Side-chain choices in a minibinder against a transposase

An exposed β-strand edge poses a double chemical problem: its backbone needs hydrogen-bond partners, while the mixed greasy and polar side chains beside it need a matching surface. Our target, a transposase, presents such a site to a 64-residue minibinder. All structures and outcomes here are computed predictions, not measurements.

Target sequence: MKLEDKKVILKKIKRLPDQIDGYTICSFKKDRSIKAYTQNTEKGIIYFLHEEGYDTQTFMFTEKKEFHKQMKKLIEKEFPRSHKLYVNQHF

Starting binder: QNTRYHIVRSLSSATVIEFLERLIAQAQEGAKSPSKRIKRENERIVIMLRNFLKVAEANYAAEQ

This is the structural model for those sequences.
């Protein structure tokens, strides 16, 4: 895993590729995390988000804008005071 | 706390059900892998997708 600035992570959301095998953001203690991935269908891309931390929730999206919006919300919710976060990405 | 499943969509519940059934079939094929790691990963995916399918079916029923 690589340390990245939270502000840089937030700016990069809109530039995530349409194919995501795995994208994990977690706290230093690795006790809170957000995981993202995508799946292709004949009619488009399905986006998934998993939140593990203050809440345990899983989201499915058919629209990229809603996926980006929710990812930003989850990062701010789960990592409100963090300056840097661990990132692991497989595109 | 229990895991909560949310579907955020612009498509009909029927269309979402079709997608989920296709994805479940794909993951079930992956769960036949001779790799224990790949098998277990796909088994977890099937469980997750079935939980989404329950939500989509409830949404569909509520729309009738």
């Amino acid at each position: 895993m690589k340390l990245e600035d939270k502000k840089v992570i937030l700016k990069k959301i809109k530039r995530l590729p349409d194919q995501i095998d795995g994208y994990t953001i977690c706290s230093f203690k690795k006790d809170r995390s957000i995981k993202a991935y995508t799946q292709n269908t004949e009619k488009g891309i399905i986006y998934f988000l998993h939140e593990e931390g203050y809440d345990t929730q899983t989201f499915m999206f058919t629209e990229k804008k809603e996926f980006h919006k929710q990812m930003k919300k989850l990062i701010e919710k789960e990592f409100p005071r963090s300056h840097k976060l661990y990132v692991n990405q497989h595109f | 706390q229990n895991t909560r499943y949310h579907i955020v969509r612009s498509l009909s519940s029927a269309t979402v059900i079709e997608f989920l059934e296709r994805l479940i079939a794909q993951a079930q094929e992956g769960a036949k892998s001779p790799s224990k790691r790949i098998k277990r990963e796909n088994e977890r995916i099937v469980i997750m997708l079935r939980n989404f399918l329950k939500v989509a079916e409830a949404n569909y029923a509520a729309e009738q």

The binder pairs its strand with target T56 through T62 and lays two helices against the neighbouring surface. Each variant mutates the baseline, the best binder so far.

True or false: R to S at position 4, with V to W at position 8, changes binding very little?

Result: False; predicted binding deteriorates sharply. Both strand positions keep their backbone hydrogen bonds, but serine loses arginine's packing against target Q57, while tryptophan adds target E63 to valine's contacts. Either mutation could be responsible.

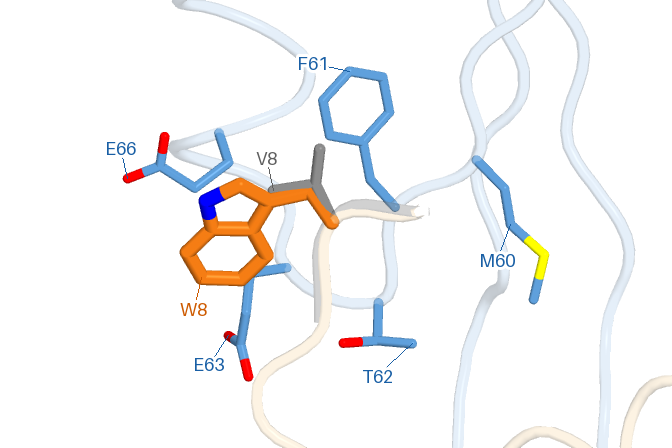
V to W at position 8 near target F61, E63 and E66, with the old side chain gray, the new orange and target residues blue. Only one of the repeated predictions is pictured each time, with dashes for its possible hydrogen bonds; some don't hold up in repeat predictions, and the text doesn't count them.

How would you characterise the effect of L to I at position 23?

Result: Unfavourable; modelled binding suffers. This first-helix residue still meets target Q39 and adds T41, so the contacts do not explain the decline. Isoleucine's branching near the backbone may suit the helix less well.

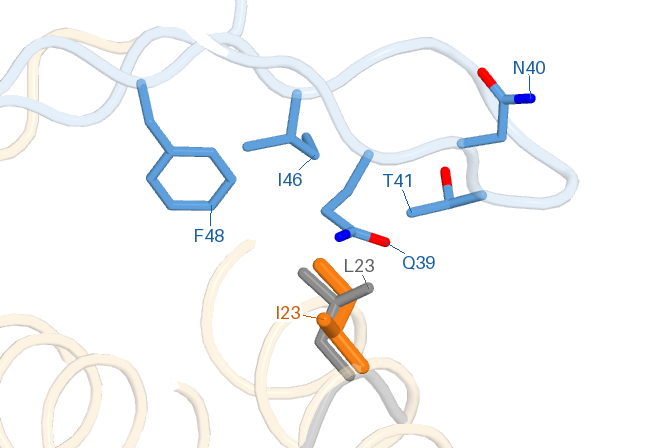
L to I at position 23, with target Q39 and T41.

If you try H to I at position 6 with V to N at position 8, what do you anticipate?

Result: A predicted decline. The strands stay paired, but isoleucine cannot supply histidine's hydrogen bond to target Q57, and polar asparagine replaces valine against target F61 and E66. Both are plausible costs.

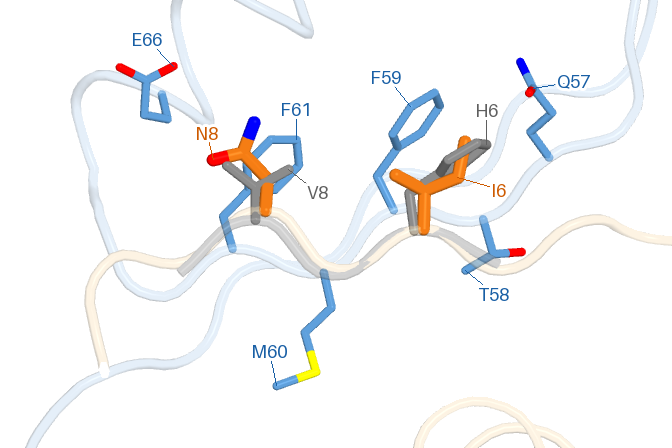
H to I at position 6 and V to N at position 8, along target Q57 through F61.

Does binding rise after F to M at position 52?

Result: No, it is predicted to fall steeply. From the second helix, phenylalanine spans target F48, T58, F59 and M60. Methionine reaches only Q39 and F48, and the binder shifts, suggesting that the flexible chain anchors it poorly.

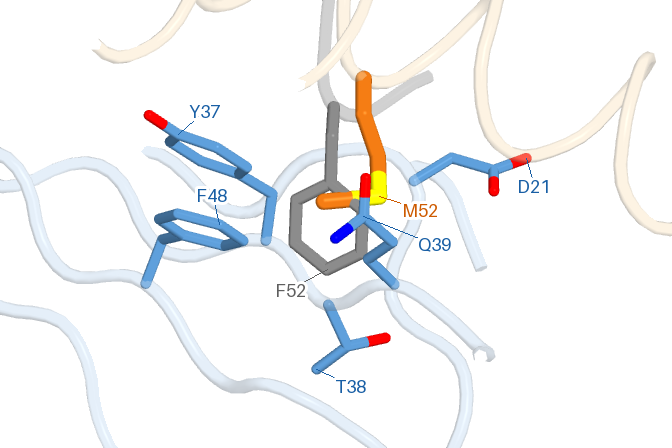
F to M at position 52 near target Q39 and F48, with the old binder laid onto the new pose.

True or false: H to D at position 6 makes little difference?

Result: False; predicted binding is far worse. Histidine hydrogen-bonds to target Q57 and rests against F59, whereas aspartate yields no reliable placement of the binder. A short, charged side chain probably fits badly beside that aromatic ring.

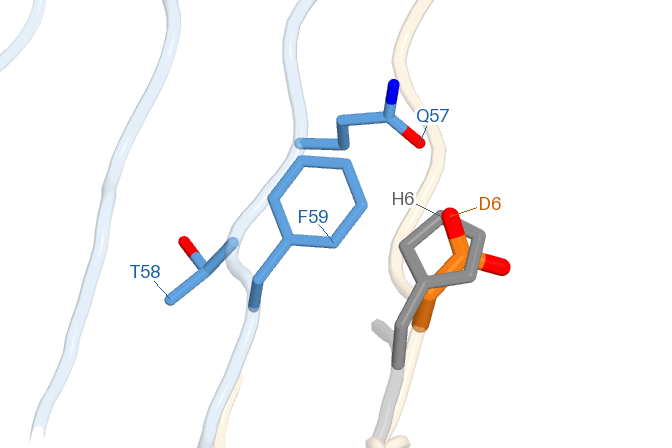
H to D at position 6, with target Q57, T58 and F59.

What is the effect of Y to N at position 5 with R to W at position 22?

Result: Strongly unfavourable in the prediction. In the baseline, the strand's Y5 covers target T58 and the first helix's R22 grazes target E42. The variant's arrangement is too uncertain to show which mutation does the harm.

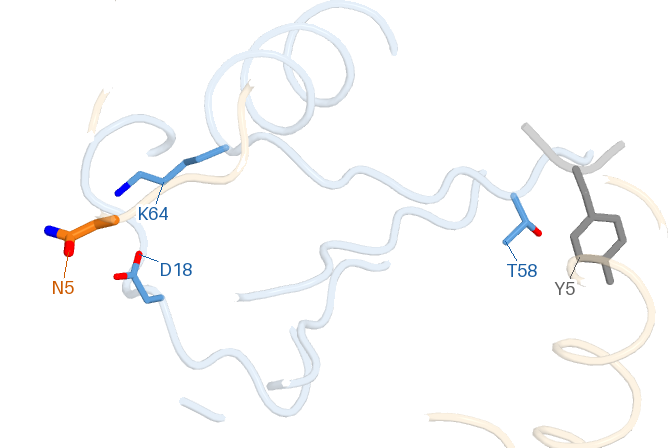
Y to N at position 5 near target T58, with the variant laid onto the earlier pose.

What would you expect from R to H at position 9 with F to M at position 52?

Result: A large computed decline. Histidine in the loop meets target T62 more fully than arginine does. Methionine now keeps target T58, F59 and M60 but loses F48, again apparently failing to span the patch.

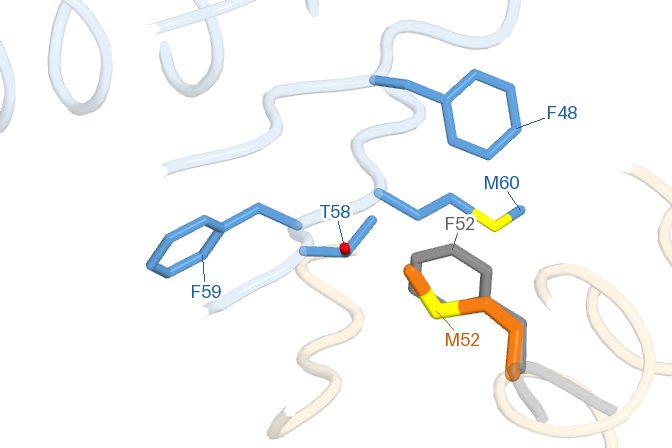
F to M at position 52, with target F48, T58, F59 and M60.

Does binding rise after S to T at position 10 with L to F at position 11?

Result: No, modelled binding falls. Both loop residues grow, yet keep the same interactions with target T62 and E63. The contacts leave this outcome unexplained.

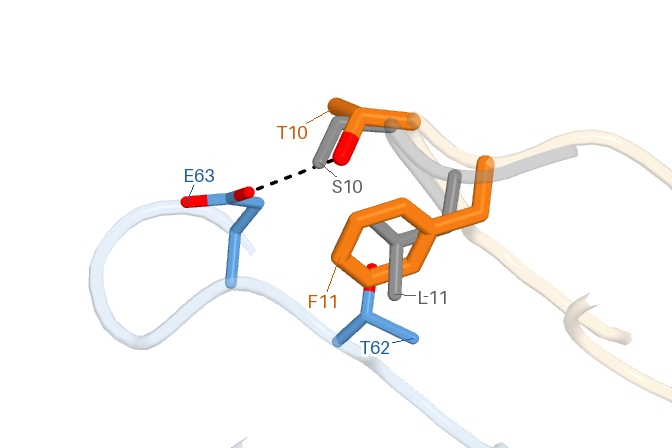
S to T at position 10 and L to F at position 11, beside target T62 and E63.

True or false: I to M at position 45 changes binding very little?

Result: False; predicted binding improves, and this variant becomes the baseline. Isoleucine in the second helix makes no lasting target contact, while the longer methionine reaches target Y37, plausibly because its polarisable sulfur suits an aromatic ring. Elsewhere, binder E18 gains a salt bridge to target K43, and binder L23 meets target T41.

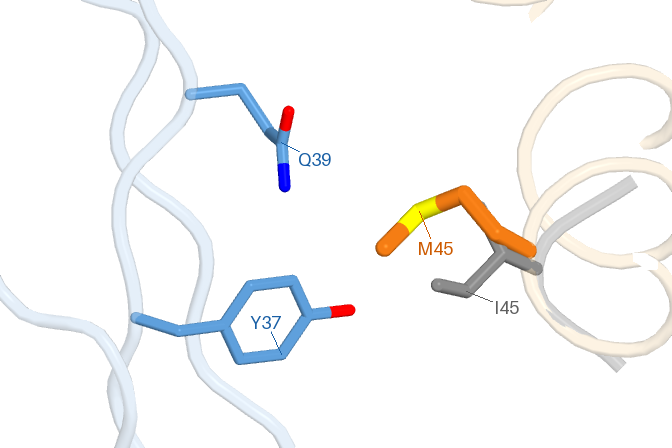
I to M at position 45, with target Y37 and Q39.

How would you characterise E to N at position 18 with L to V at position 23?

Result: Unfavourable; computed binding suffers greatly. Neutral asparagine gives up the first helix's salt bridge to target K43. Valine still touches target Q39 and T41, but is smaller than leucine and less suited to helices, so both mutations may contribute.

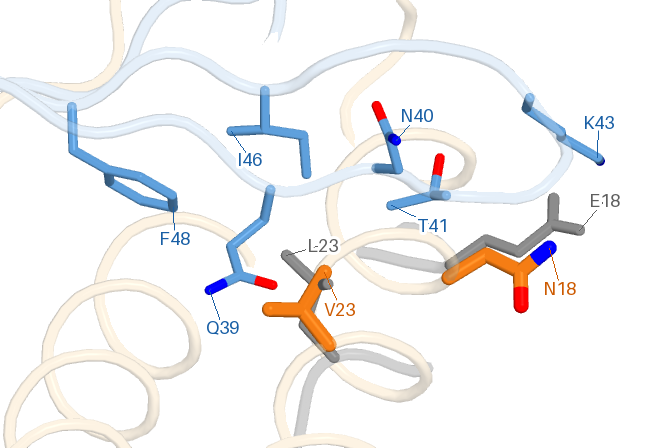
E to N at position 18 and L to V at position 23, near target Q39, T41 and K43.

What do you anticipate from T to S at position 3 with F to Y at position 52?

Result: A steep predicted decline, with no dependable model of the complex. Baseline T3, just before the strand, touches target T56 and Q57. Losing its methyl group may matter, as may pushing tyrosine's hydroxyl into the greasy patch around target F48 and M60.

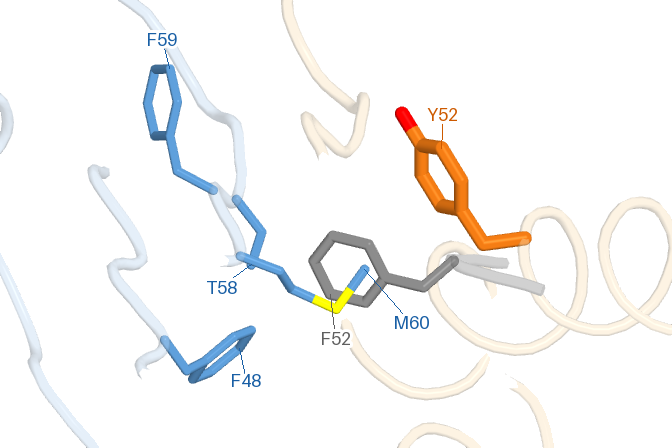
F to Y at position 52, among target F48, T58, F59 and M60.

Does binding rise after H to L at position 6 with L to S at position 11?

Result: No, predicted binding drops sharply, and the binder finds no convincing position. Leucine cannot reproduce histidine's hydrogen bond to target Q57, and serine offers less surface where the loop meets target T62. Their effects cannot be separated here.

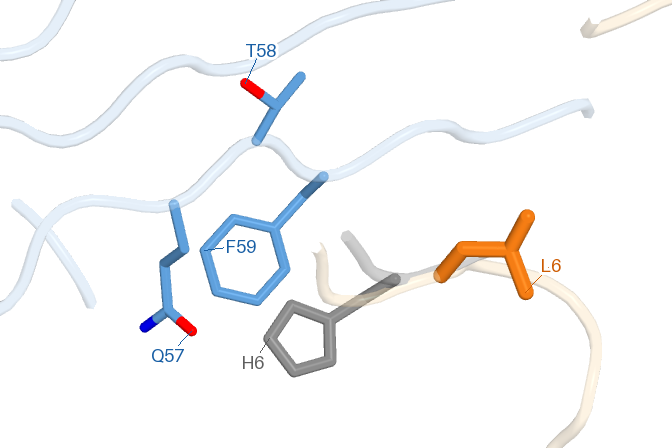
H to L at position 6, beside target Q57, T58 and F59.

True or false: H to I at position 6 with L to D at position 23 leaves binding much the same?

Result: False; modelled binding deteriorates. Isoleucine again keeps the strand pairing but loses target Q57, and aspartate keeps target T41 but loses Q39. Binder R4 also loses a salt bridge to target D55, and binder F19 its contact with target T41.

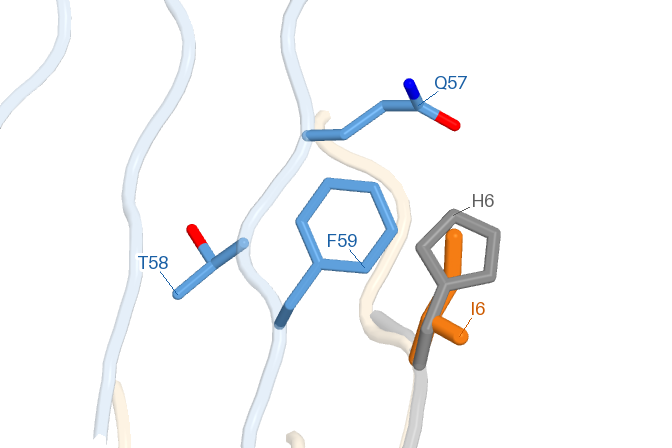
H to I at position 6, with target Q57, T58 and F59.

What is the effect of T to L at position 3 with I to W at position 7?

Result: Very unfavourable for predicted binding. Baseline T3 lies against target T56 and Q57, and the strand's I7 against target M60. Larger side chains may crowd the paired strands, though no trustworthy structure emerges to confirm it.

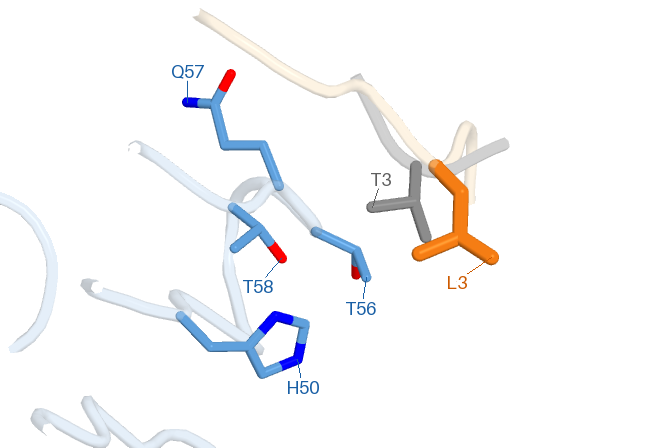
T to L at position 3, near target H50, T56 and Q57.

If you try L to A at position 11 with F to I at position 19, what follows?

Result: A predicted improvement, and both mutations join the baseline. Alanine largely withdraws from target T62, while isoleucine in the first helix keeps target K43 and I46 but releases T41. Binder T15 now meets target K43, although binder E18 loses its salt bridge. Smaller side chains may let the helix settle better, but the contacts offer no clear explanation.

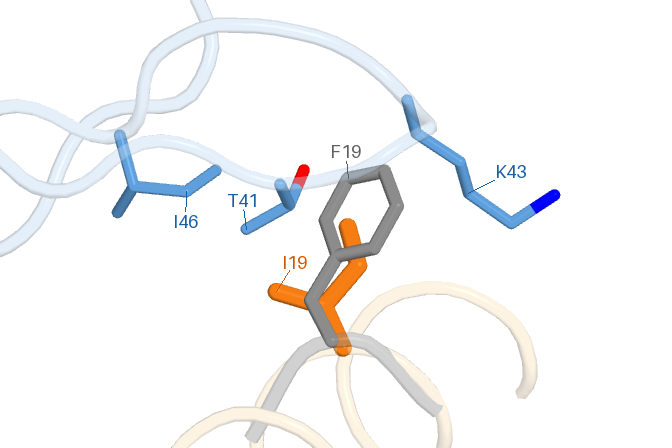
F to I at position 19, with target T41, K43 and I46.

Does binding rise after R to S at position 9 with R to E at position 22?

Result: Yes, computed binding rises, and both are carried forward. Serine hydrogen-bonds to target T62, which arginine only brushes. Glutamate trades a salt bridge with target E42 for a hydrogen bond to its backbone and packing against T41 and E42.

Binder E18 regains its bridge to target K43, while binder R4 loses its side-chain contacts with target D55 and Q57. Together, the gains apparently outweigh these losses and the like charges now close together.

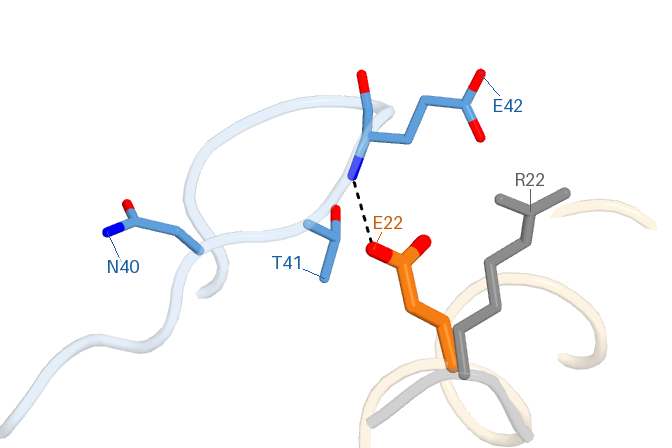
R to E at position 22, beside target N40, T41 and E42.

True or false: F to L at position 52 changes binding very little?

Result: True, in the prediction, so the baseline keeps phenylalanine. Leucine gives up target T58 and F59 but touches both F48 and M60, which methionine manages in neither variant. Bridging that pair may matter more than aromaticity, although binder R4 also recovers its contacts and could compensate.

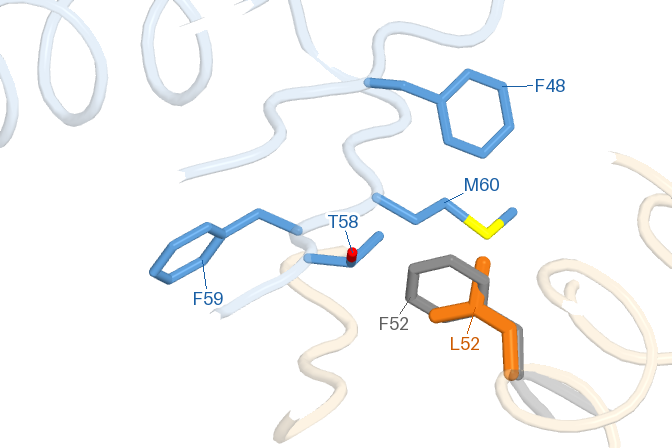
F to L at position 52, among target F48, T58, F59 and M60.

The best design carries S9, A11, I19, E22 and M45, and is predicted to bind far better than the start.

Its sequence: QNTRYHIVSSASSATVIEILEELIAQAQEGAKSPSKRIKRENERMVIMLRNFLKVAEANYAAEQ

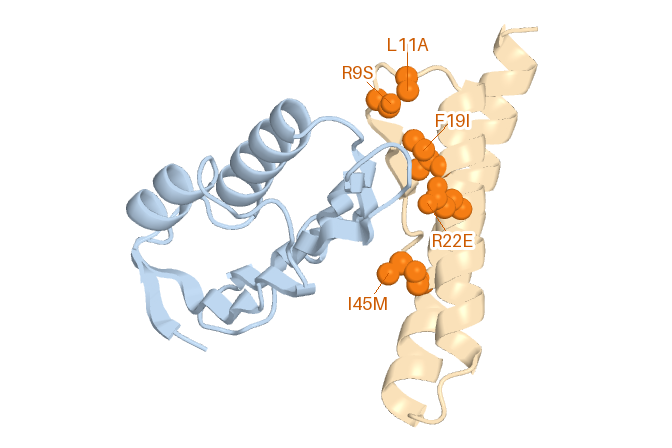
The final complex, with the target pale blue, the binder pale orange and side chains that differ from the start as orange spheres.

What, then, does this target want? The predictions favour a binder strand whose positions 4, 6 and 8 pair with the target backbone from T56 to T62, with histidine at 6 meeting target Q57 and F59, and compact valine at 8. On the second helix, they favour phenylalanine or leucine at 52 to bridge target F48 and M60, and methionine at 45 to reach target Y37. On the first, they favour leucine at 23 and probably glutamate at 18, facing target K43. Binder A11 with I19, and S9 with E22, are supported only as pairs.

The predictions argue against aspartate at binder position 6, isoleucine at 23 and methionine at 52. Less certainly, since these come from paired mutations, they discourage aliphatic residues at 6, tryptophan at 7 or 8, and tyrosine at 52.